# Substitutions in a minibinder against a TonB C-terminal domain-containing protein

The target was a TonB C-terminal domain-containing protein from the Telluria group.

Target sequence: MMFRFDLRLLGIALLCGSFAGRTAFAQEAEHPTHQADRSARVNLPGCARPQYPRSALLLEAEGTVTLSYLIGADGTVKESRVFRSSGNAELDEAARIALAKCRFDPAVVDGQPVEAWTKMQYLWKLDARPMYSF

Starting binder sequence: QNEIRTFYLEITVTNEETGETTIVYVEVNARKLPDGGVEFDIEQQLQYGDLEVEPEDFVEPIRKTLEKLLQ

This is the structural model for those sequences.
């Protein structure tokens, strides 16, 4: 199968000079926001990563959870559901709760933000991520 | 030159045969090495769509993007 990949920079964070911990400043790379029609989407820099529940970690549970969020016109999460389980209820709940705290960009219809459902997948994996170089 | 930078990327993946798309949101942590090279990892955080893609599928596009951003 041939895939085309189109990448956009959403933001950059630096561990610059900070000695007490990670300092992150997410910045939009370029574009002013247009009010063209669009689906609700997560604002990734405004989103903290879910933490692995300890019991699920000890069981080495993994999987992909599909979450449904009702995103208000103001970008807040009004309702959250597990649409499809990862196979582990603790992983599902941890993702649902943590990702509900993310900032979202609301759906836009006819130039107006509107309340809408969005469906988002989150992958729980234990593997150490490979390092790549160039 | 040992600074760690985190890049938040949106990757639109299109199956060229069907036109089907999936949007993947990833966090990439990168740093420059003393010899002038770059090392990075890729974390697939969130996805919208049904195409089955793995981090290995993104390596080359991400490398090219980082080359522009860090050089």
């Amino acid at each position: 199968m041939m895939f085309r990949f189109d990448l956009r920079l959403l933001g950059i964070a630096l561990l610059c000079g900070s000695f007490a911990g990670r300092t992150a400043f997410a910045q939009e790379a370029e574009h002013p926001t247009h009010q063209a029609d669009r689906s609700a989407r997560v604002n990734l820099p405004g989103c903290a990563r879910p933490q692995y529940p300890r019991s699920a970690l000890l069981l080495e549970a993994e999987g992909t959870v599909t979450l449904s969020y009702l995103i208000g016109a103001d970008g807040t999460v009004k309702e959250s559901r597990v649409f499809r389980s990862s196979g582990n209820a603790e992983l599902d709940e941890a993702a649902r709760i943590a990702l509900a705290k993310c900032r979202f960009d609301p759906a836009v219809v006819d130039g107006q933000p509107v309340e809408a459902w969005t469906k988002m997948q989150y992958l729980w994996k234990l593997d150490a991520r490979p390092m790549y170089s160039f | 030159q040992n600074e760690i930078r985190t890049f938040y990327l949106e990757i639109t993946v299109t199956n060229e045969e069907t036109g089907e798309t999936t949007i993947v949101y990833v966090e990439v942590n990168a740093r420059k090495l003393p010899d002038g090279g770059v090392e990075f990892d890729i974390e697939q955080q969130l996805q919208y769509g049904d195409l089955e893609v793995e981090p290995e599928d993104f390596v080359e596009p991400i490398r090219k993007t980082l080359e522009k951003l860090l050089q």

All structures and binding effects here were computed, and only experiments could confirm them.

## Candidate 1: Y8M, E43K and T65R

With Y8M, E43K and T65R, the predicted binding outlook was strongly negative relative to the starting design, which remained the template, the best design so far.

On the binder's first strand, Y8 had lain against target G11, L44 and P45. On the third, E43 had formed a salt bridge with target R49, while helix residue T65 only grazed target L7. The candidate had no reliable pose. Losing a ring and placing lysine beside an arginine were both plausible causes.

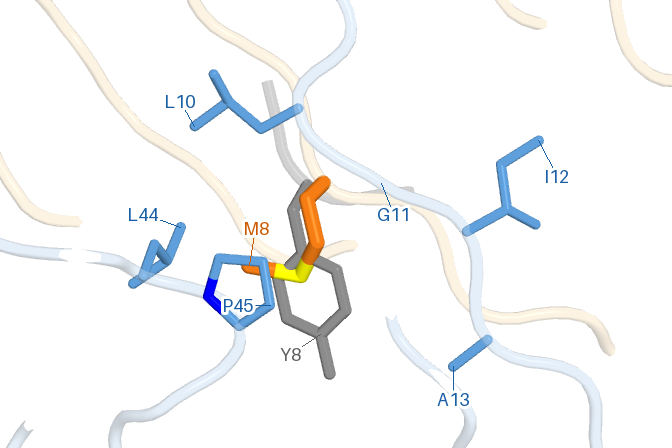
Y8M is laid onto the earlier pose near target G11, L44 and P45, with the old side chain gray, the new one orange and target residues blue. Each close-up shows one of several predicted models, with close polar atoms joined by dashes; the description keeps to bonds found in a majority of the models.

## Candidate 2: Q47W

The Q47W candidate was predicted to perform better than the template against the target.

Binder Q47, on the third strand, had hydrogen-bonded to target Q121. Tryptophan gave up the side-chain bond but kept the backbone pairing, and spread across target T64, Q121, Y122 and L123. Its broad ring probably buried enough surface to outweigh the lost polar contact. This candidate became the template.

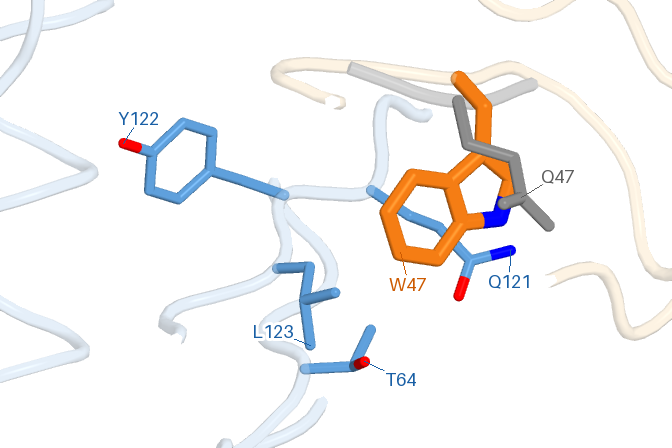
Q47W is shown with target T64, Q121, Y122 and L123.

## Candidate 3: E10D, I23L and E67D

Given E10D, I23L and E67D, the candidate was expected to fall far short of the template in binding.

First-strand D10 kept glutamate's salt bridge to target R8, and helix residue D67 still touched target F134. Binder L23, on the second strand, made fuller contact with target R41. Elsewhere, binder Y48 lost target T118 and binder V53 lost target F3. These modest changes did not readily explain so large a drop.

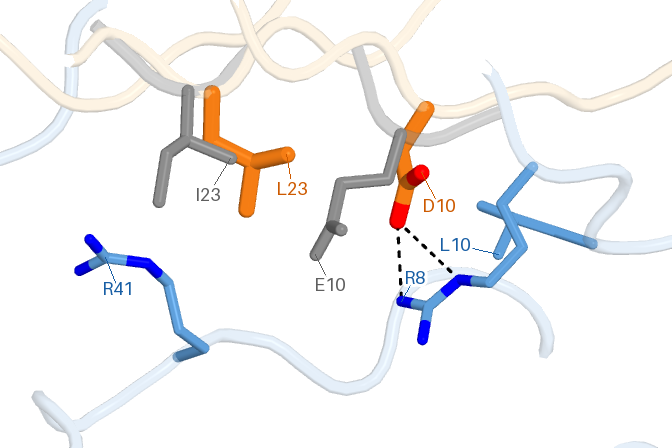
E10D and I23L are shown with target R8, L10 and R41.

## Candidate 4: I4Q, E10R and I42E

The computed effect of I4Q, E10R and I42E on binding was strongly unfavorable.

Binder loop residue I4 had rested on target L15, E10 had paired with target R8, and third-strand I42 had leaned on target Y132. No dependable pose emerged. Two hydrophobic side chains had become polar and an attractive charge had been reversed, so any of the three could have contributed.

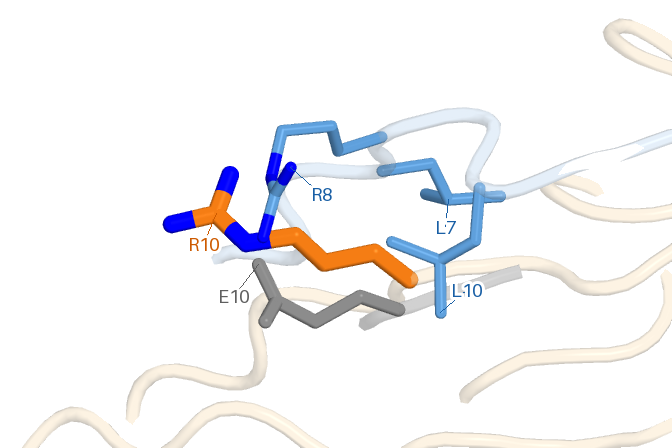
E10R is overlaid on the earlier pose beside target L7, R8 and L10.

## Candidate 5: Y8F and L66A

Under Y8F and L66A, predicted binding was worse than the template's.

Binder F8 kept the backbone bonds and the contacts with target L44 and P45, while its packing moved from target G11 to L10. Shortening helix residue L66 to alanine removed its contact with target F134. That lost hydrophobic cover was a reasonable explanation, though the missing tyrosine hydroxyl could also have mattered.

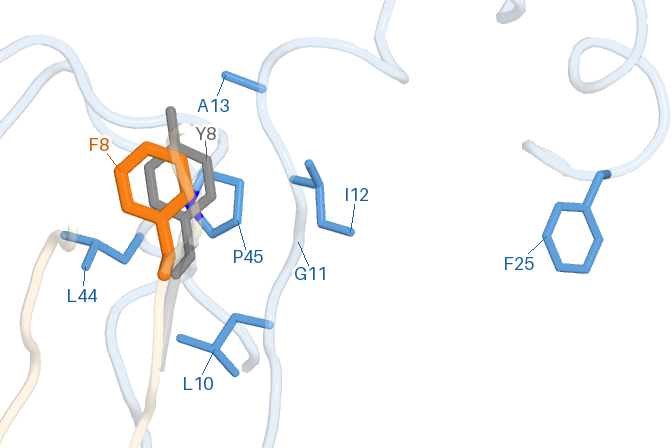
Y8F is shown among target L10, G11, F25, L44 and P45.

## Candidate 6: T12I and D41A

For T12I and D41A, the modelled binding outlook was roughly neutral, and the template stayed.

Binder position 12, on the first strand, bonded to target D6 through its backbone with either side chain. On the third strand, A41 still touched target M131 but lost aspartate's salt bridge with target R129. That bridge may have been dispensable, or offset by changes such as a new hydrogen bond from binder E39 to target S133.

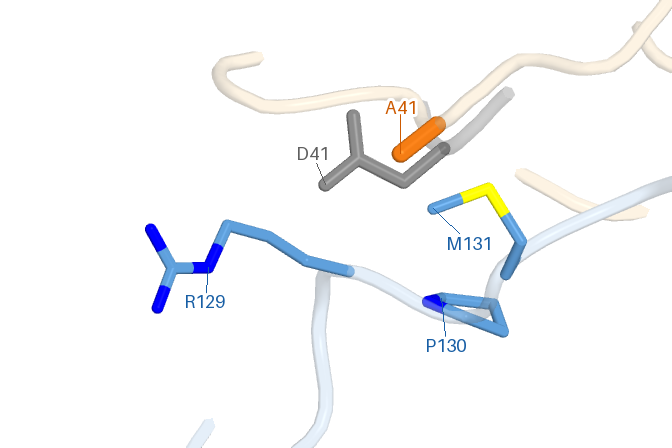
D41A is shown with target R129, P130 and M131.

## Candidate 7: E27L, Q45R and R63I

Against the target, the candidate carrying E27L, Q45R and R63I was computed to outperform the template.

On the binder's second strand, L27 traded a salt bridge with target R49 for hydrophobic contact with target L44. Third-strand R45 stayed against target Y122 and added backbone pairing with target L123, despite lying near the positive target R129. In the helix, I63 met target F134, as arginine had. Nonpolar packing and extended pairing may both have helped, but their shares could not be separated. All three substitutions entered the template.

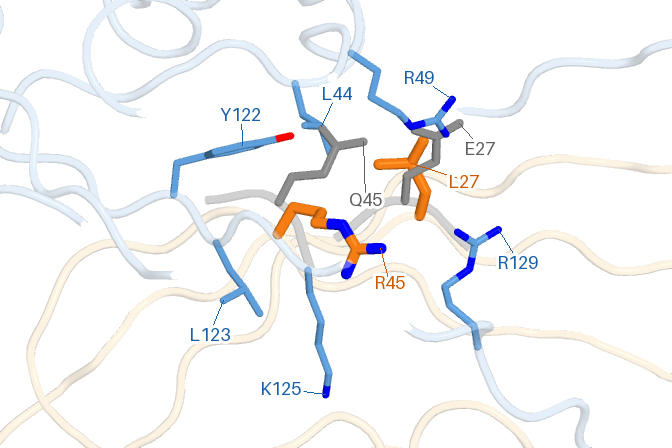
Q45R and E27L are shown with target L44, R49, Y122, L123 and R129.

## Candidate 8: N29L

With N29L, the candidate was expected to bind far less well than the template.

Binder N29, on the second strand, had only brushed target R129, and leucine made no lasting target contact. Elsewhere, binder Y25 lost target V42, and binder Y48 lost target K119 and M120. The damage therefore seemed indirect, perhaps through a change in how the binder's sheet sat.

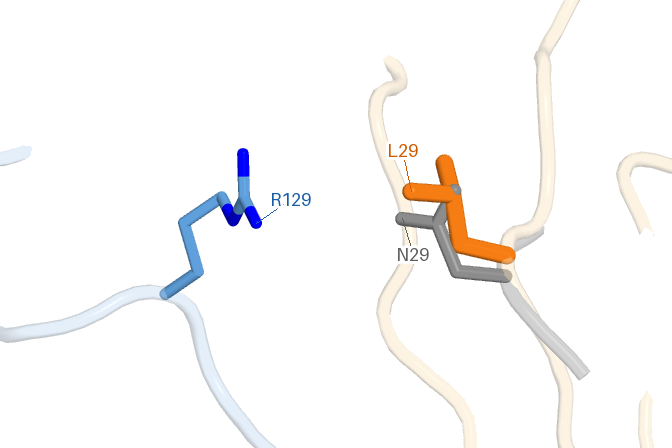
N29L is shown with target R129.

## Candidate 9: E39P

The predicted effect of E39P on binding was highly unfavorable.

Binder E39 had lain against target M131, between third-strand residues whose backbones paired with target Y132 and F134. Proline only skimmed target M131, Y132 and S133, and binder I4 lost its distant backbone bond to target L15. Proline lacks an amide hydrogen and restricts the backbone, so it probably suited this strand poorly.

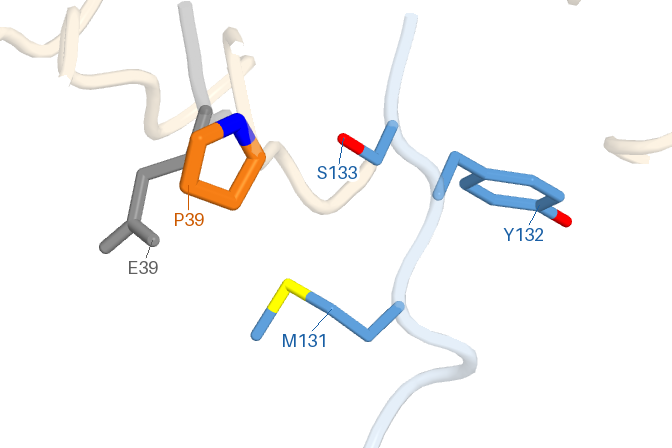
E39P is shown beside target M131, Y132 and S133.

## Candidate 10: Y8H, T12M and L69M

Under Y8H, T12M and L69M, modelled binding was weaker than the template's.

Binder H8 retained tyrosine's contacts and also touched target L10. M12 kept the backbone bond to target D6, and helix residue M69 still met target L9. The contacts offered no clear explanation, although a smaller, more polar ring might have covered target L44 and P45 less effectively.

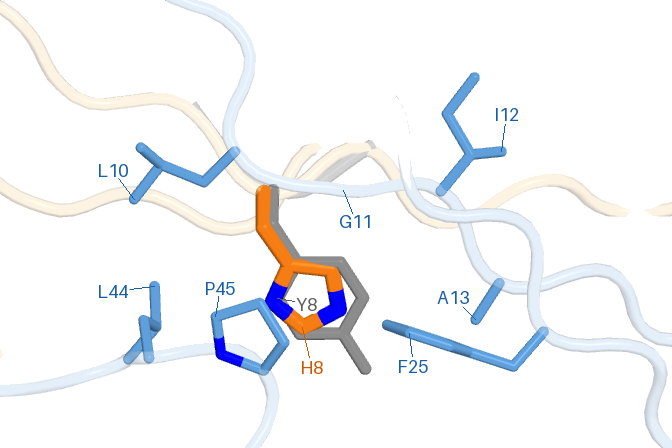
Y8H is shown among target L10, G11, F25, L44 and P45.

## Candidate 11: E10G, D50T and I63L

The computed binding outlook for E10G, D50T and I63L was sharply negative.

Binder E10 had paired with target R8, loop residue D50 had scarcely reached target Q121, and I63 had rested on target F134. The candidate could not be placed with confidence. Glycine removes the charge and tends to destabilize strands, making it a likely contributor, though it was not tested alone.

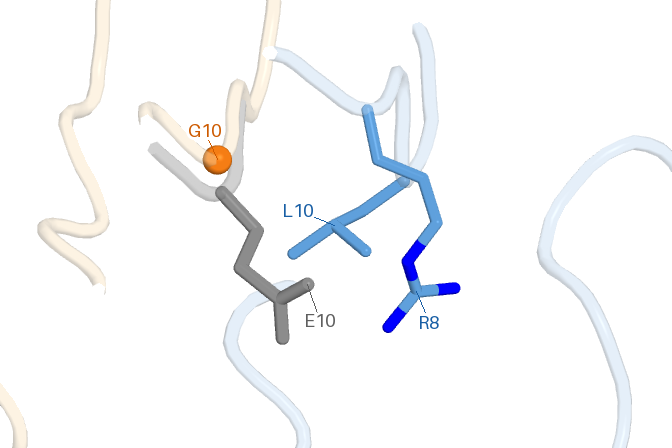
E10G is superimposed on the earlier pose next to target R8 and L10.

## Candidate 12: N29I

The N29I candidate was predicted to perform far worse than the template against the target.

Like asparagine, isoleucine at binder position 29 made only glancing contact with target R129, so the contacts left the result unexplained. Since leucine had also fared badly, asparagine's small polar side chain may have supported the binder's local structure in a way neither hydrophobic residue could.

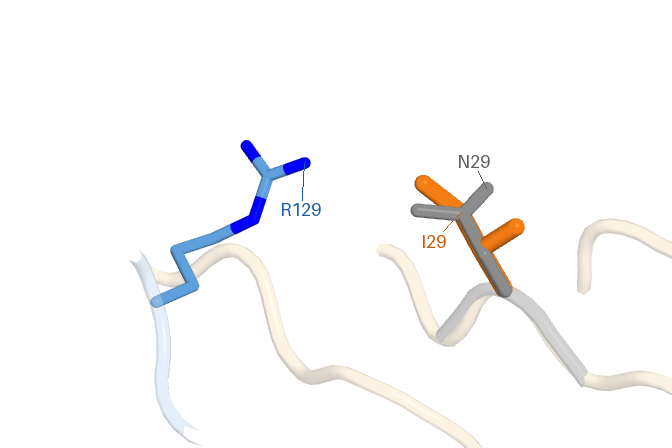
N29I is shown with target R129.

## Candidate 13: E10K

Given E10K, binding was expected to fall well below the template's.

Binder E10 had held target R8 through backbone pairing and a salt bridge. With lysine the pose shifted, and position 10 lay against target Q27 and A29 instead. Binder I4 and T6 also lost their backbone bonds to target L15 and A13. This lone substitution suggested that the acid helped align the strands, and that a positive charge facing target R8 disfavored that alignment.

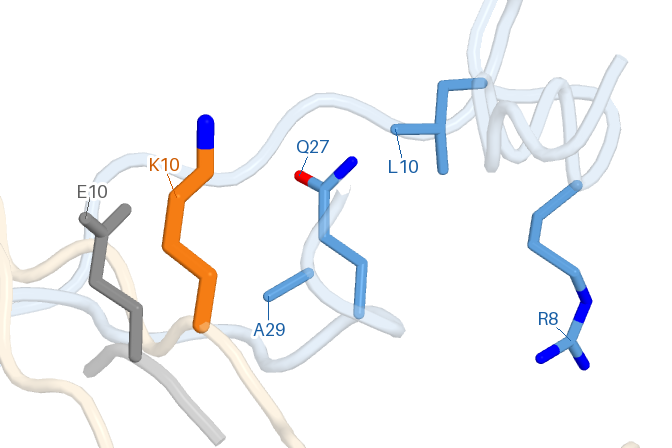
E10K is shown with target R8, L10, Q27 and A29.

## Candidate 14: R45L

The modelled effect of R45L on binding was strongly unfavorable.

Leucine at binder position 45 kept the backbone bond to target L123 but lost arginine's packing on target Y122. Binder L27 also moved from target L44 to R49. Removing a positive charge near target R129 might have looked helpful, but arginine's reach and polar tip apparently mattered more.

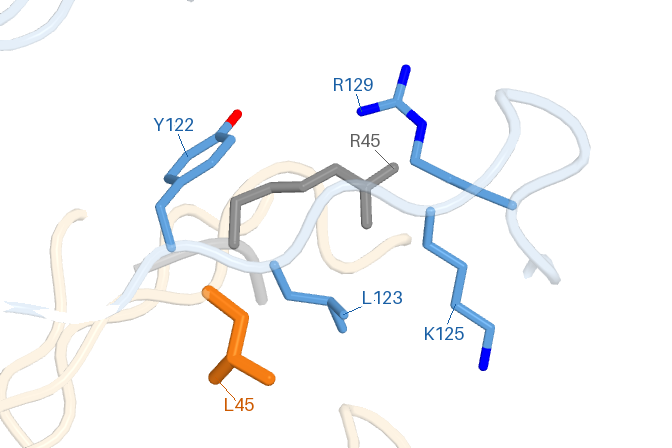
R45L is shown with target Y122, L123, K125 and R129.

## Candidate 15: N15G, F40L and V59M

Under N15G, F40L and V59M, predicted binding was far worse.

At the end of the binder's first strand, N15 had touched target M1 and F3. Third-strand F40 had nestled against target Y132 and F134, with helix residue V59 also meeting target Y132. No trustworthy pose remained. A looser strand end or a poorer fit around those two target rings could have been responsible.

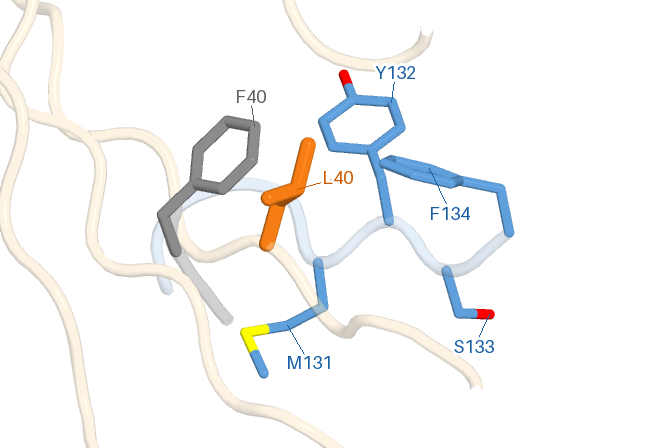
F40L is shown with target M131, Y132, S133 and F134.

## Candidate 16: F7Y and Q44L

With F7Y and Q44L, the predicted binding outlook was positive.

On the binder's first strand, Y7 lay against target L9 and I12, as phenylalanine had. On its third, L44 still only grazed target L123. The gains appeared elsewhere: binder E16 touched target M2 and formed a salt bridge with target R4, while binder R45 reached target L44. Binder L51 lost target F3. The benefit may have been indirect and could not be assigned to either substitution. Both were carried into the template.

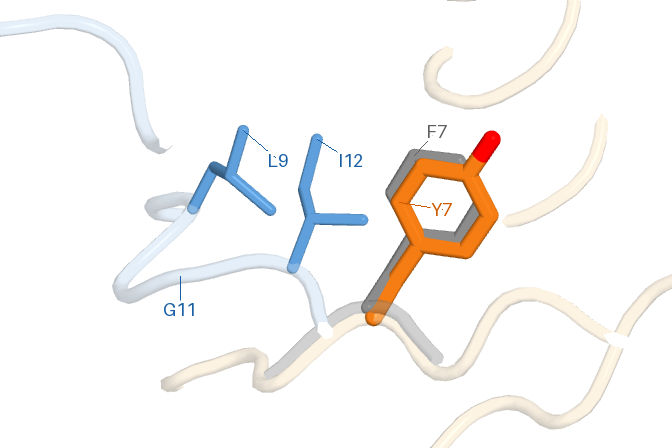
F7Y is shown with target L9, G11 and I12.

## Candidate 17: L9E and E56V

Against the target, the candidate with L9E and E56V was computed to do far worse than the template.

The binder's first-strand L9 had packed against the target's own L9, while helix residue E56 had just brushed target Y132. Neither replacement held a stable contact. The pose shifted, and binder residues 4 to 6 lost their hold on target A13, L14 and L15. Placing a charge at a leucine-to-leucine contact was the likelier cause, though it was not isolated.

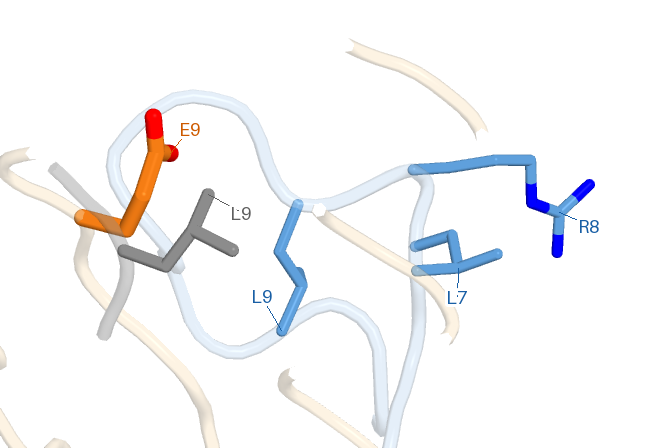
L9E is shown beside target L7, R8 and L9.

## The resulting design

Candidate 16 was the best overall, with a confidently modelled interface and far better predicted binding than the start. It carried F7Y, E27L, Q44L, Q45R, Q47W and R63I.

Final binder sequence: QNEIRTYYLEITVTNEETGETTIVYVLVNARKLPDGGVEFDIELRLWYGDLEVEPEDFVEPIIKTLEKLLQ

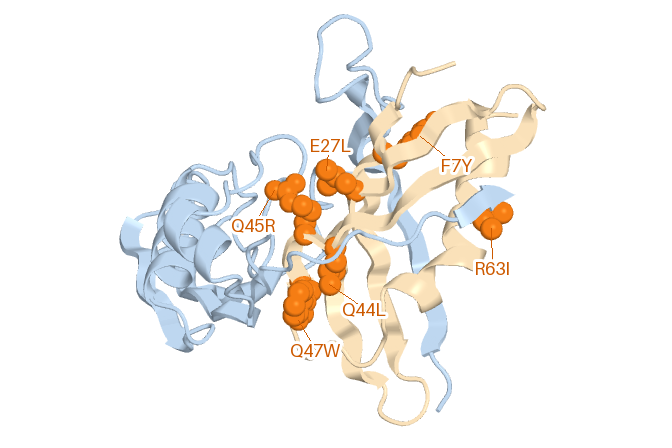
The whole final complex is shown with the target pale blue, the binder pale orange and the side chains that differ from the start as orange spheres.

## What the target wanted from a binder

The predictions favored a binder that paired its strands with the target's in three places. Along target M2 to L15, the favored design placed acidic E10 opposite target R8, aromatic residues at binder positions 7 and 8, and hydrophobic side chains at 9, 11 and 13. Tyrosine remained the choice at 8, although its alternatives were never tested alone.

Around target Q121, the clearest single gain came from a large aromatic ring at binder position 47, next to Y48 on target K119 and M120. Binder Y25 and L27 covered target L44. Arginine was preferred over leucine at binder position 45, and in the final model it hydrogen-bonded to the backbone of target C47 and A48.

At target Y132 and F134, the predictions favored a hydrophobic cradle of binder V38, F40, I42, V59, I63 and L66, with E43 nearby bridging target R49 and R129.

Single substitutions argued against lysine at binder position 10, proline at 39, and leucine or isoleucine in place of N29. More tentatively, combined substitutions argued against charging binder positions 9 and 42, reversing the charge at 43, or shrinking the side chains around target F134.